# Substitutions in a minibinder against a DUF4429 protein

The starting design was a 94-residue minibinder that laid two helices against a mostly helical patch of its target, a DUF4429 domain-containing protein from Ignavibacteriota.

Target sequence: MLYSIPFSFPETYGGLAETDGIARFDGEHLTLEFQVRDSVFGVVKSEVKEITLPVEEIATVHYKRGRFSGRLSIRSHKIVQEIPVQKGGEFILSFKRRHRDEGEEFASILQLRVSEAKLRRLEGE

Starting design: EEEEEEEEESLARLAINIYRFYRIFLRRIFRFFDFYNSFVSFLFNGEGGGGGEDESSFSSSRSEYYAEKVEQFKEAFSILLEMAQILLEQARRQ

This is the structural model for those sequences.
């Protein structure tokens, strides 16, 4: 089953740039497709970037439902260089207020599949 | 109307995830009992007891194996508890 939700990376370049993207999850791979654009006029845009992470590369998932937005914090085992804002392999997907419920479900299913992958790894030991 | 269809789809997805969890949980329970039976058999049968007494380091290797397996089961059940908490929260919102 495919899940898809619009997102942005918070605080891109100190707020001088914005991102527009779609996060997709098919139960095995998290795909982030996004474009960075200028915040002042919205005319300067980067090329569209696409990143795919298998659930086995995800260490932690945490969702924070805010009053005005939803924030999905993801820590990967390895740094993903194409992501513009991250610290120690942790990055945040921000969802607009109208997508907070979708974001919570997206986060929950991602959490479940990451946990299943951890259990498979233990089984192989 | 559209909200009703989304709610029904959400309930169906929840049911599938609960079923997946149930199957994973049962598999871990059965593996734990198999391990426990193996461990008890090891303790009572002592098949390594016929060797030279000064060379009992073989027992020490087996003890480390069983201790490591216990830690792996603890980790697995901790992960299962986290999954259960996610599913319970989802069910509460339905």
């Amino acid at each position: 089953m495919l899940y898809s939700i619009p997102f942005s990376f918070p605080e891109t370049y100190g707020g001088l740039a914005e991102t527009d993207g779609i996060a997709r999850f098919d139960g095995e791979h998290l795909t982030l497709e996004f474009q960075v654009r200028d915040s002042v006029f919205g005319v300067v845009k980067s090329e569209v970037k696409e990143i795919t992470l298998p659930v086995e590369e995800i260490a932690t998932v945490h969702y924070k439902r805010g009053r005005f937005s939803g924030r999905l914090s993801i820590r990967s085992h390895k740094i993903v260089q194409e992501i513009p804002v991250q610290k120690g392999g942790e990055f945040i997907l921000s969802f607009k207020r109208r997508h907070r419920d979708e974001g919570e479900e997206f986060a929950s299913i991602l959490q479940l599949r990451v946990s299943e992958a951890k259990l498979r790894r233990l089984e192989g030991e | 109307e559209e909200e009703e269809e989304e709610e029904e789809e959400s309930l169906a997805r929840l049911a599938i995830n609960i079923y997946r969890f149930y199957r994973i949980f049962l598999r871990r329970i059965f593996r734990f009992f198999d391990f426990y039976n193996s461990f008890v058999s090891f303790l009572f049968n002592g098949e390594g007891g016929g060797g030279g007494e000064d060379e009992s380091s073989f027992s020490s290797s087996r003890s480390e194996y069983y201790a490591e397996k216990v830690e792996q089961f603890k980790e697995a059940f901790s992960i299962l508890l986290e999954m259960a908490q996610i599913l319970l929260e989802q069910a509460r919102r339905q």

Binder helix 1 offered mainly arginines to target Glu105, Glu116 and Glu123. Helix 2 set hydrophobic side chains against target Leu112, Ser115 and Leu119. Every structure and binding outcome here was computed, not measured. All substitutions were in the binder, each mutant being made from the best design so far.

## R13Q and R31E

In helix 1, Arg13 touched target Met1 and Tyr3 and paired with Glu105, while Arg31 paired with target Glu123. For this mutant, predicted affinity fell sharply, and no reliable complex emerged. Losing both positive charges and placing an acid near Glu123 may have been responsible.

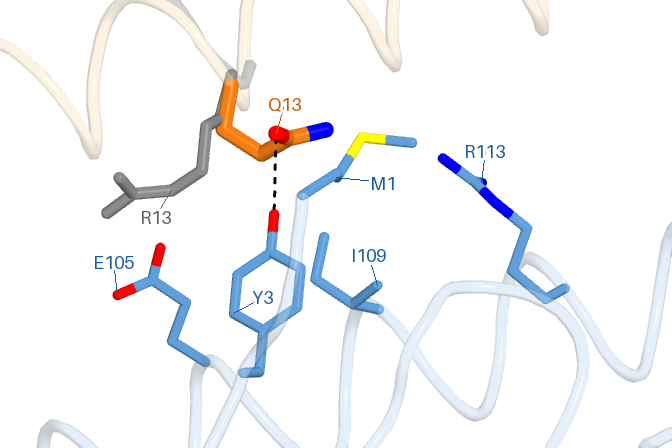
R13Q near target Met1, Tyr3 and Glu105, with the old side chain gray, the new one orange and target residues blue. Each close-up shows one of several predicted models, with close polar atoms joined by dashes; the discussion ignores those that don't recur across predictions.

## Q72Y and L87V

In helix 2, Gln72 grazed target Leu122 and Glu125, and Leu87 rested against target Leu112. Under these substitutions, predicted affinity moved far downward, leaving the binder's placement uncertain. Tyrosine may have been too bulky, or valine too short.

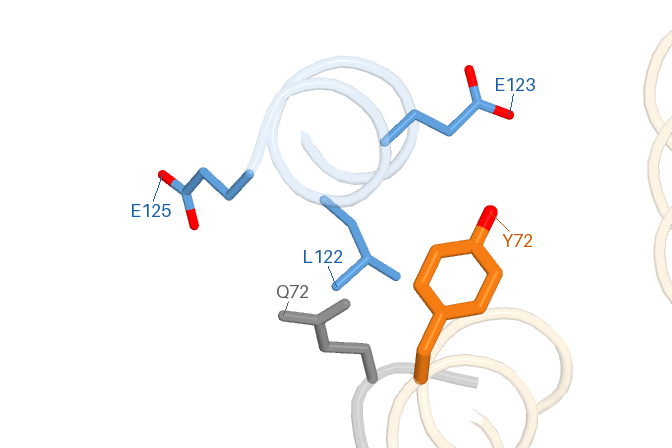
Q72Y beside target Leu122, Glu123 and Glu125.

## R28K and R93V

Arg28 in helix 1 hydrogen-bonded to the backbone of target Leu119 and touched Glu123; Arg93 in helix 2 paired with target Glu104. The best design so far was predicted to bind much better than this mutant, which found no dependable position. Valine could not have kept the salt bridge.

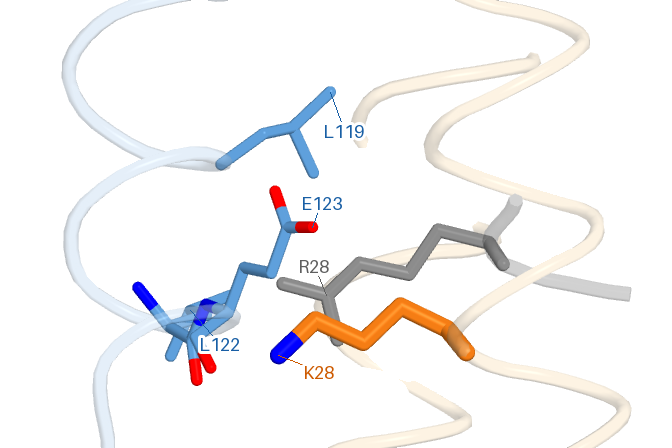
R28K beside target Leu119, Leu122 and Glu123.

## S10N and I79R

Ser10 in helix 1 made no lasting contact, whereas Ile79 in helix 2 nestled against target Ser115, Lys118 and Leu119. Predicted affinity dropped steeply, without a trustworthy pose. Arginine plausibly suited neither the greasy leucine nor the positive lysine.

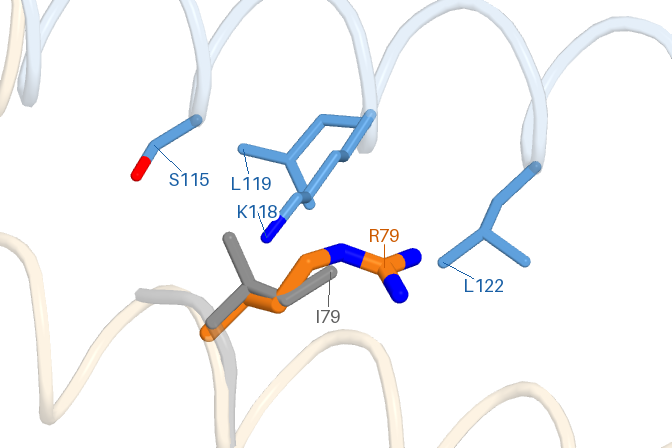
I79R, overlaid on the earlier pose, near target Ser115, Lys118 and Leu119.

## R27Q and R28K

Arg27 in helix 1 formed a salt bridge with target Glu123, which neighboring Arg28 also touched. Under this pair, expected affinity moved far downward, and the docking was unresolved. Removing a positive charge beside Glu123 may have contributed.

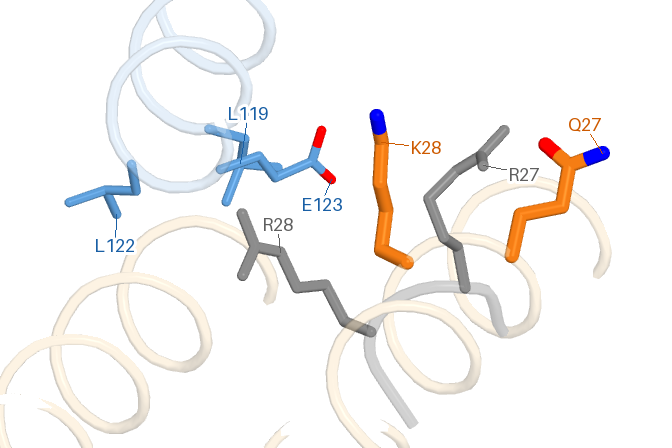
R27Q and R28K near target Leu119, Leu122 and Glu123.

## R27V and R28A

The same arginines, both facing target Glu123, became small and nonpolar. The best design so far remained much the stronger predicted binder; the mutant could not be placed with confidence. Neither new side chain could offer a charge or hydrogen bond.

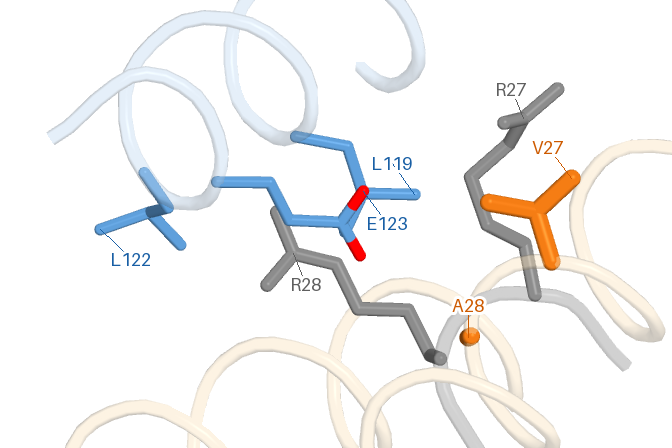
R27V and R28A near target Leu119, Leu122 and Glu123.

## R13K and R31Y

Arg13 and Arg31 had paired with target Glu105 and Glu123, respectively. For this mutant, predicted affinity stayed about level, and it was not adopted. Lys13 preserved the old contacts, and Tyr31 leaned on Glu123 without a salt bridge, suggesting that charge was dispensable there. Binder Gln90 lost contact with target Ser108.

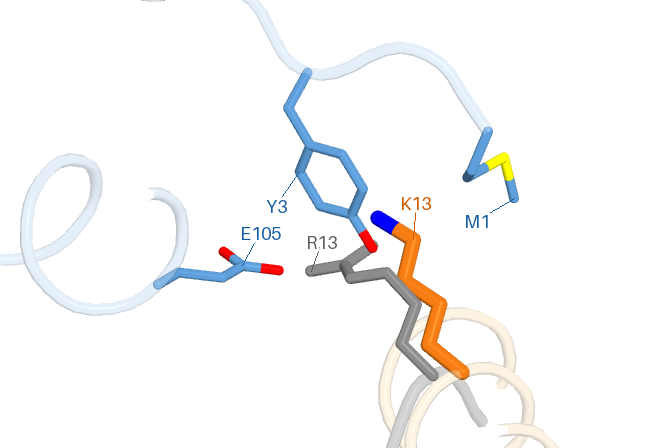
R13K beside target Met1, Tyr3 and Glu105.

## R31I and A76L

Arg31 paired with target Glu123, and Ala76 in helix 2 only brushed target Leu119 and Leu122. Under these substitutions, modelled affinity slid a long way, with no credible complex. Since tyrosine had been tolerated at 31, crowding by Leu76 was a plausible cause.

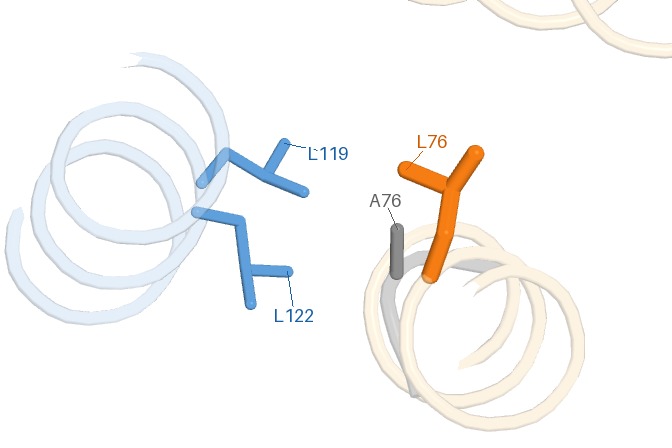
A76L beside target Leu119 and Leu122.

## R13G and R20Y

Arg13 touched target Met1, Tyr3 and Glu105; Arg20 in helix 1 lay against target Arg113, despite their like charges, and paired with Glu116. The best design so far was predicted to bind far better, and the mutant's pose was doubtful. Both salt bridges became impossible, and glycine may have loosened the helix.

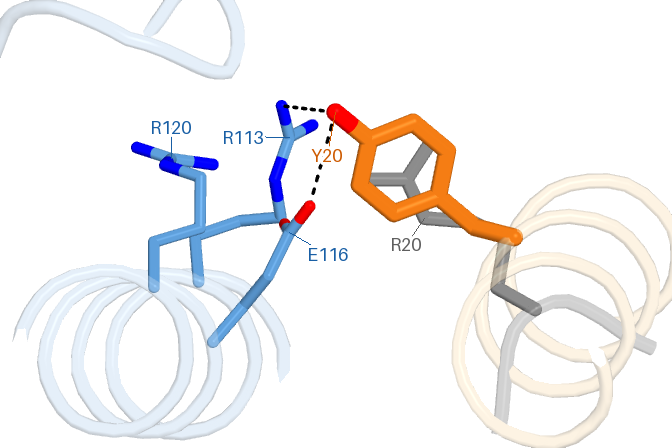
R20Y near target Arg113, Glu116 and Arg120.

## R31F and M83R

Arg31 met target Glu123, while Met83 in helix 2 covered target Leu112 and Ser115. Predicted affinity fell heavily, and no convincing arrangement appeared. Burying a charge at 83 seemed the likelier problem, given the earlier tolerance of an aromatic at 31.

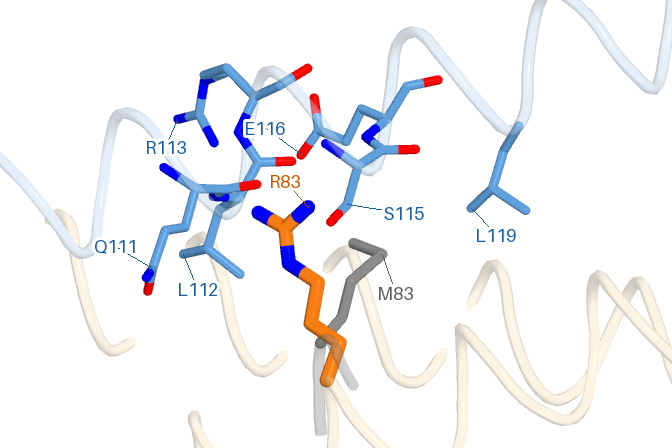
M83R, overlaid on the earlier pose, near target Leu112, Ser115 and Leu119.

## E75A and A76D

Glu75 in helix 2 lay against target Leu122, and Ala76 skimmed Leu119 and Leu122. Under this pair, computed affinity moved far downward, with the binding mode unsettled. Alanine may have sacrificed packing, while aspartate brought charge toward the leucines.

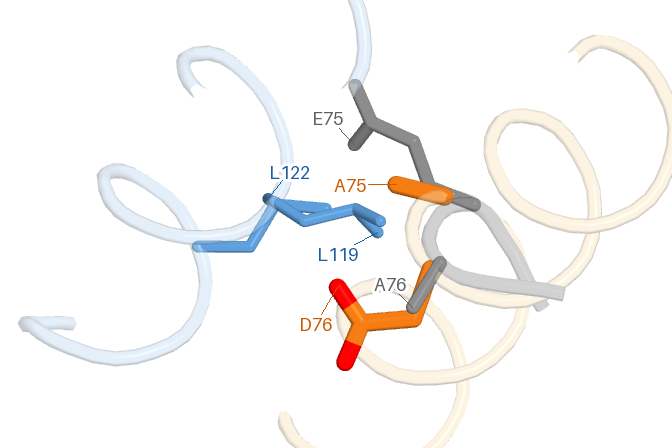
E75A and A76D, overlaid on the earlier pose, near target Leu119 and Leu122.

## R28K and Q72E

Arg28 bonded to the backbone of target Leu119, and Gln72 lightly touched target Leu122 and Glu125. The best design so far remained the better predicted binder. Lys28 traded the backbone bond for a salt bridge to Glu123, binder Arg31 lost its packing there, and Glu72 grazed only Leu122. Repulsion from Glu125 may have hurt.

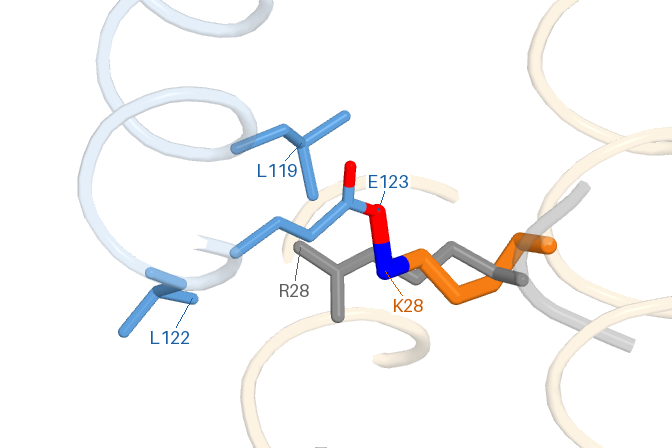
R28K with target Leu119, Leu122 and Glu123.

## N17A and Q72Y

Asn17 in helix 1 touched target Leu112 and hydrogen-bonded to Arg113; Gln72 skirted target Leu122 and Glu125. Predicted affinity plunged, and the pose was unreliable. Alanine could not keep that hydrogen bond, but Q72Y, now present in two heavy losses, was also suspect.

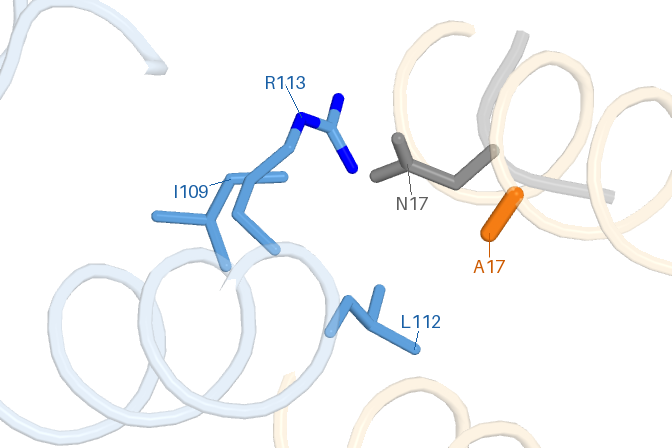
N17A, overlaid on the earlier pose, near target Ile109, Leu112 and Arg113.

## R28Q and L87F

Arg28 reached target Leu119 and Glu123, and Leu87 met target Leu112. Under these substitutions, expected affinity moved downward. Gln28 hydrogen-bonded to Glu123 and Phe87 still touched Leu112, but binder Arg31 lost its salt bridge and Leu80 its contact with target Leu119. The larger ring may have disturbed the fit.

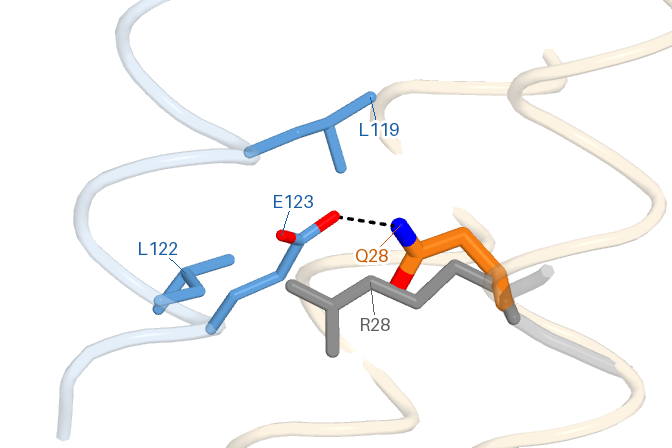
R28Q beside target Leu119, Leu122 and Glu123.

## E68R and Q90M

In helix 2, Glu68 had no persistent target contact, and Gln90 rested on target Ser108. The best design so far was predicted to be far outperformed, and both substitutions were carried forward. Arg68 stayed clear of the target, Met90 kept the Ser108 contact, and binder Arg93 gained a salt bridge to Glu105 and a hydrogen bond to Ser108. Methionine may have seated the helix better, or Arg68 complemented the acidic surface from a distance; neither was tested alone.

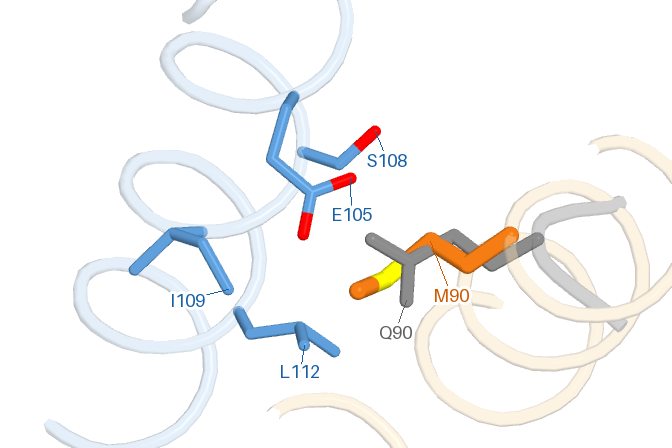
Q90M near target Glu105, Ser108, Ile109 and Leu112.

## I16M and R93Y

Ile16 in helix 1 lacked a consistent contact, while Arg93 now engaged target Glu104, Glu105 and Ser108. For this mutant, predicted affinity fell. Met16 just reached target Met1 and Tyr93 merely brushed Glu104, probably poor compensation for the lost polar network.

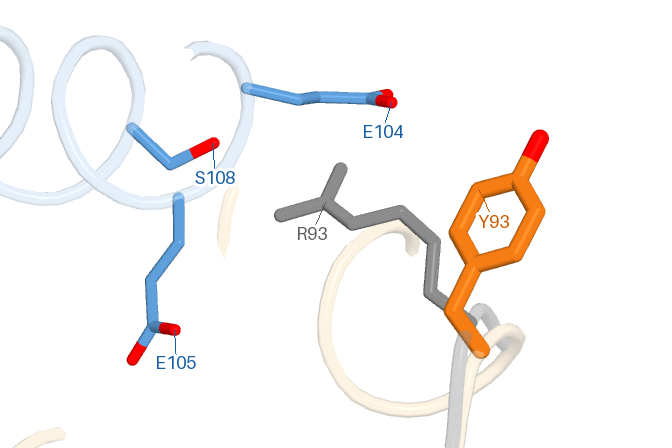
R93Y beside target Glu104, Glu105 and Ser108.

## R20H and R28N

Arg20 touched target Arg113 and paired with Glu116, and Arg28 bonded to the backbone of target Leu119. Under this pair, modelled affinity moved downward. His20 held no regular contact and Asn28 scarcely reached Glu123, so both were probably too short.

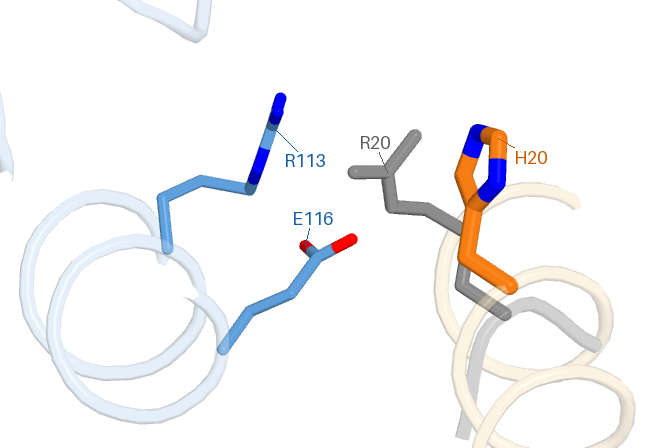
R20H near target Arg113 and Glu116.

## R28Q and S63I

Arg28 still bonded to the backbone of target Leu119, while Ser63 in helix 2 lay away from the interface. The mutant was predicted to outperform the best design so far, and both substitutions were kept. Gln28 hydrogen-bonded to Glu123 and binder Arg27 gained packing there, although Arg13 lost its salt bridge to Glu105. Ile63 made no stable contact. Glutamine may have suited Glu123, but it had also accompanied L87F in a loss, so the credit remained uncertain.

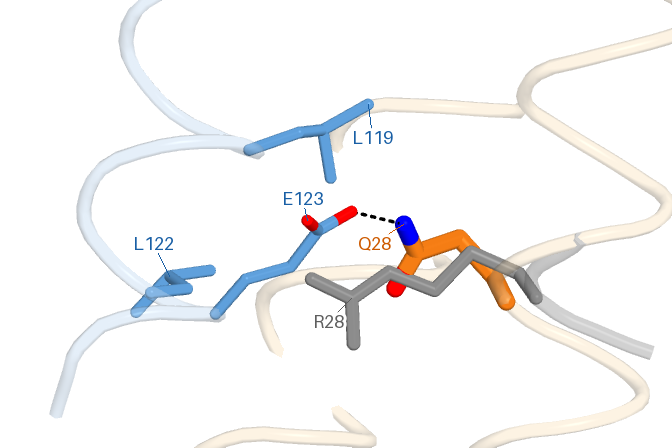
R28Q with target Leu119, Leu122 and Glu123.

## What this target wants from a binder

The best design overall carried R28Q, S63I, E68R and Q90M. It had a confidently modelled interface and was predicted to bind far better than the start.

Final design: EEEEEEEEESLARLAINIYRFYRIFLRQIFRFFDFYNSFVSFLFNGEGGGGGEDESSFSSSRIEYYARKVEQFKEAFSILLEMAQILLEMARRQ

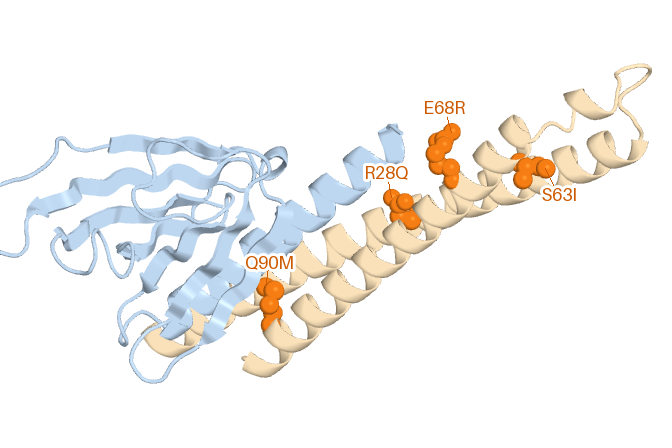
The final complex, with the target pale blue, the binder pale orange and side chains differing from the start as orange spheres.

Substitutions came in pairs, so single-position lessons remain inferences. The predictions favor hydrophobic binder residues Ile79, Leu80, Met83, Ile86, Leu87 and Met90 along the target strip from Ser108 to Leu119, with small Ala76 beside them.

Around that strip, they favor long, positive side chains: Arg20 for target Glu116, Arg27 for Glu123, and Arg93 for Glu104 and Glu105. Binder Asn17, Gln28 and Gln72 supplied hydrogen bonds to target Arg113, Glu123 and Glu125, respectively. Lysine at 13 and tyrosine at 31 were tolerated together.

The predictions discourage charge at 76, 79 or 83, bulk at 72 or 76, resizing Leu87, and stripping the positive charge from 20, 27 or 93.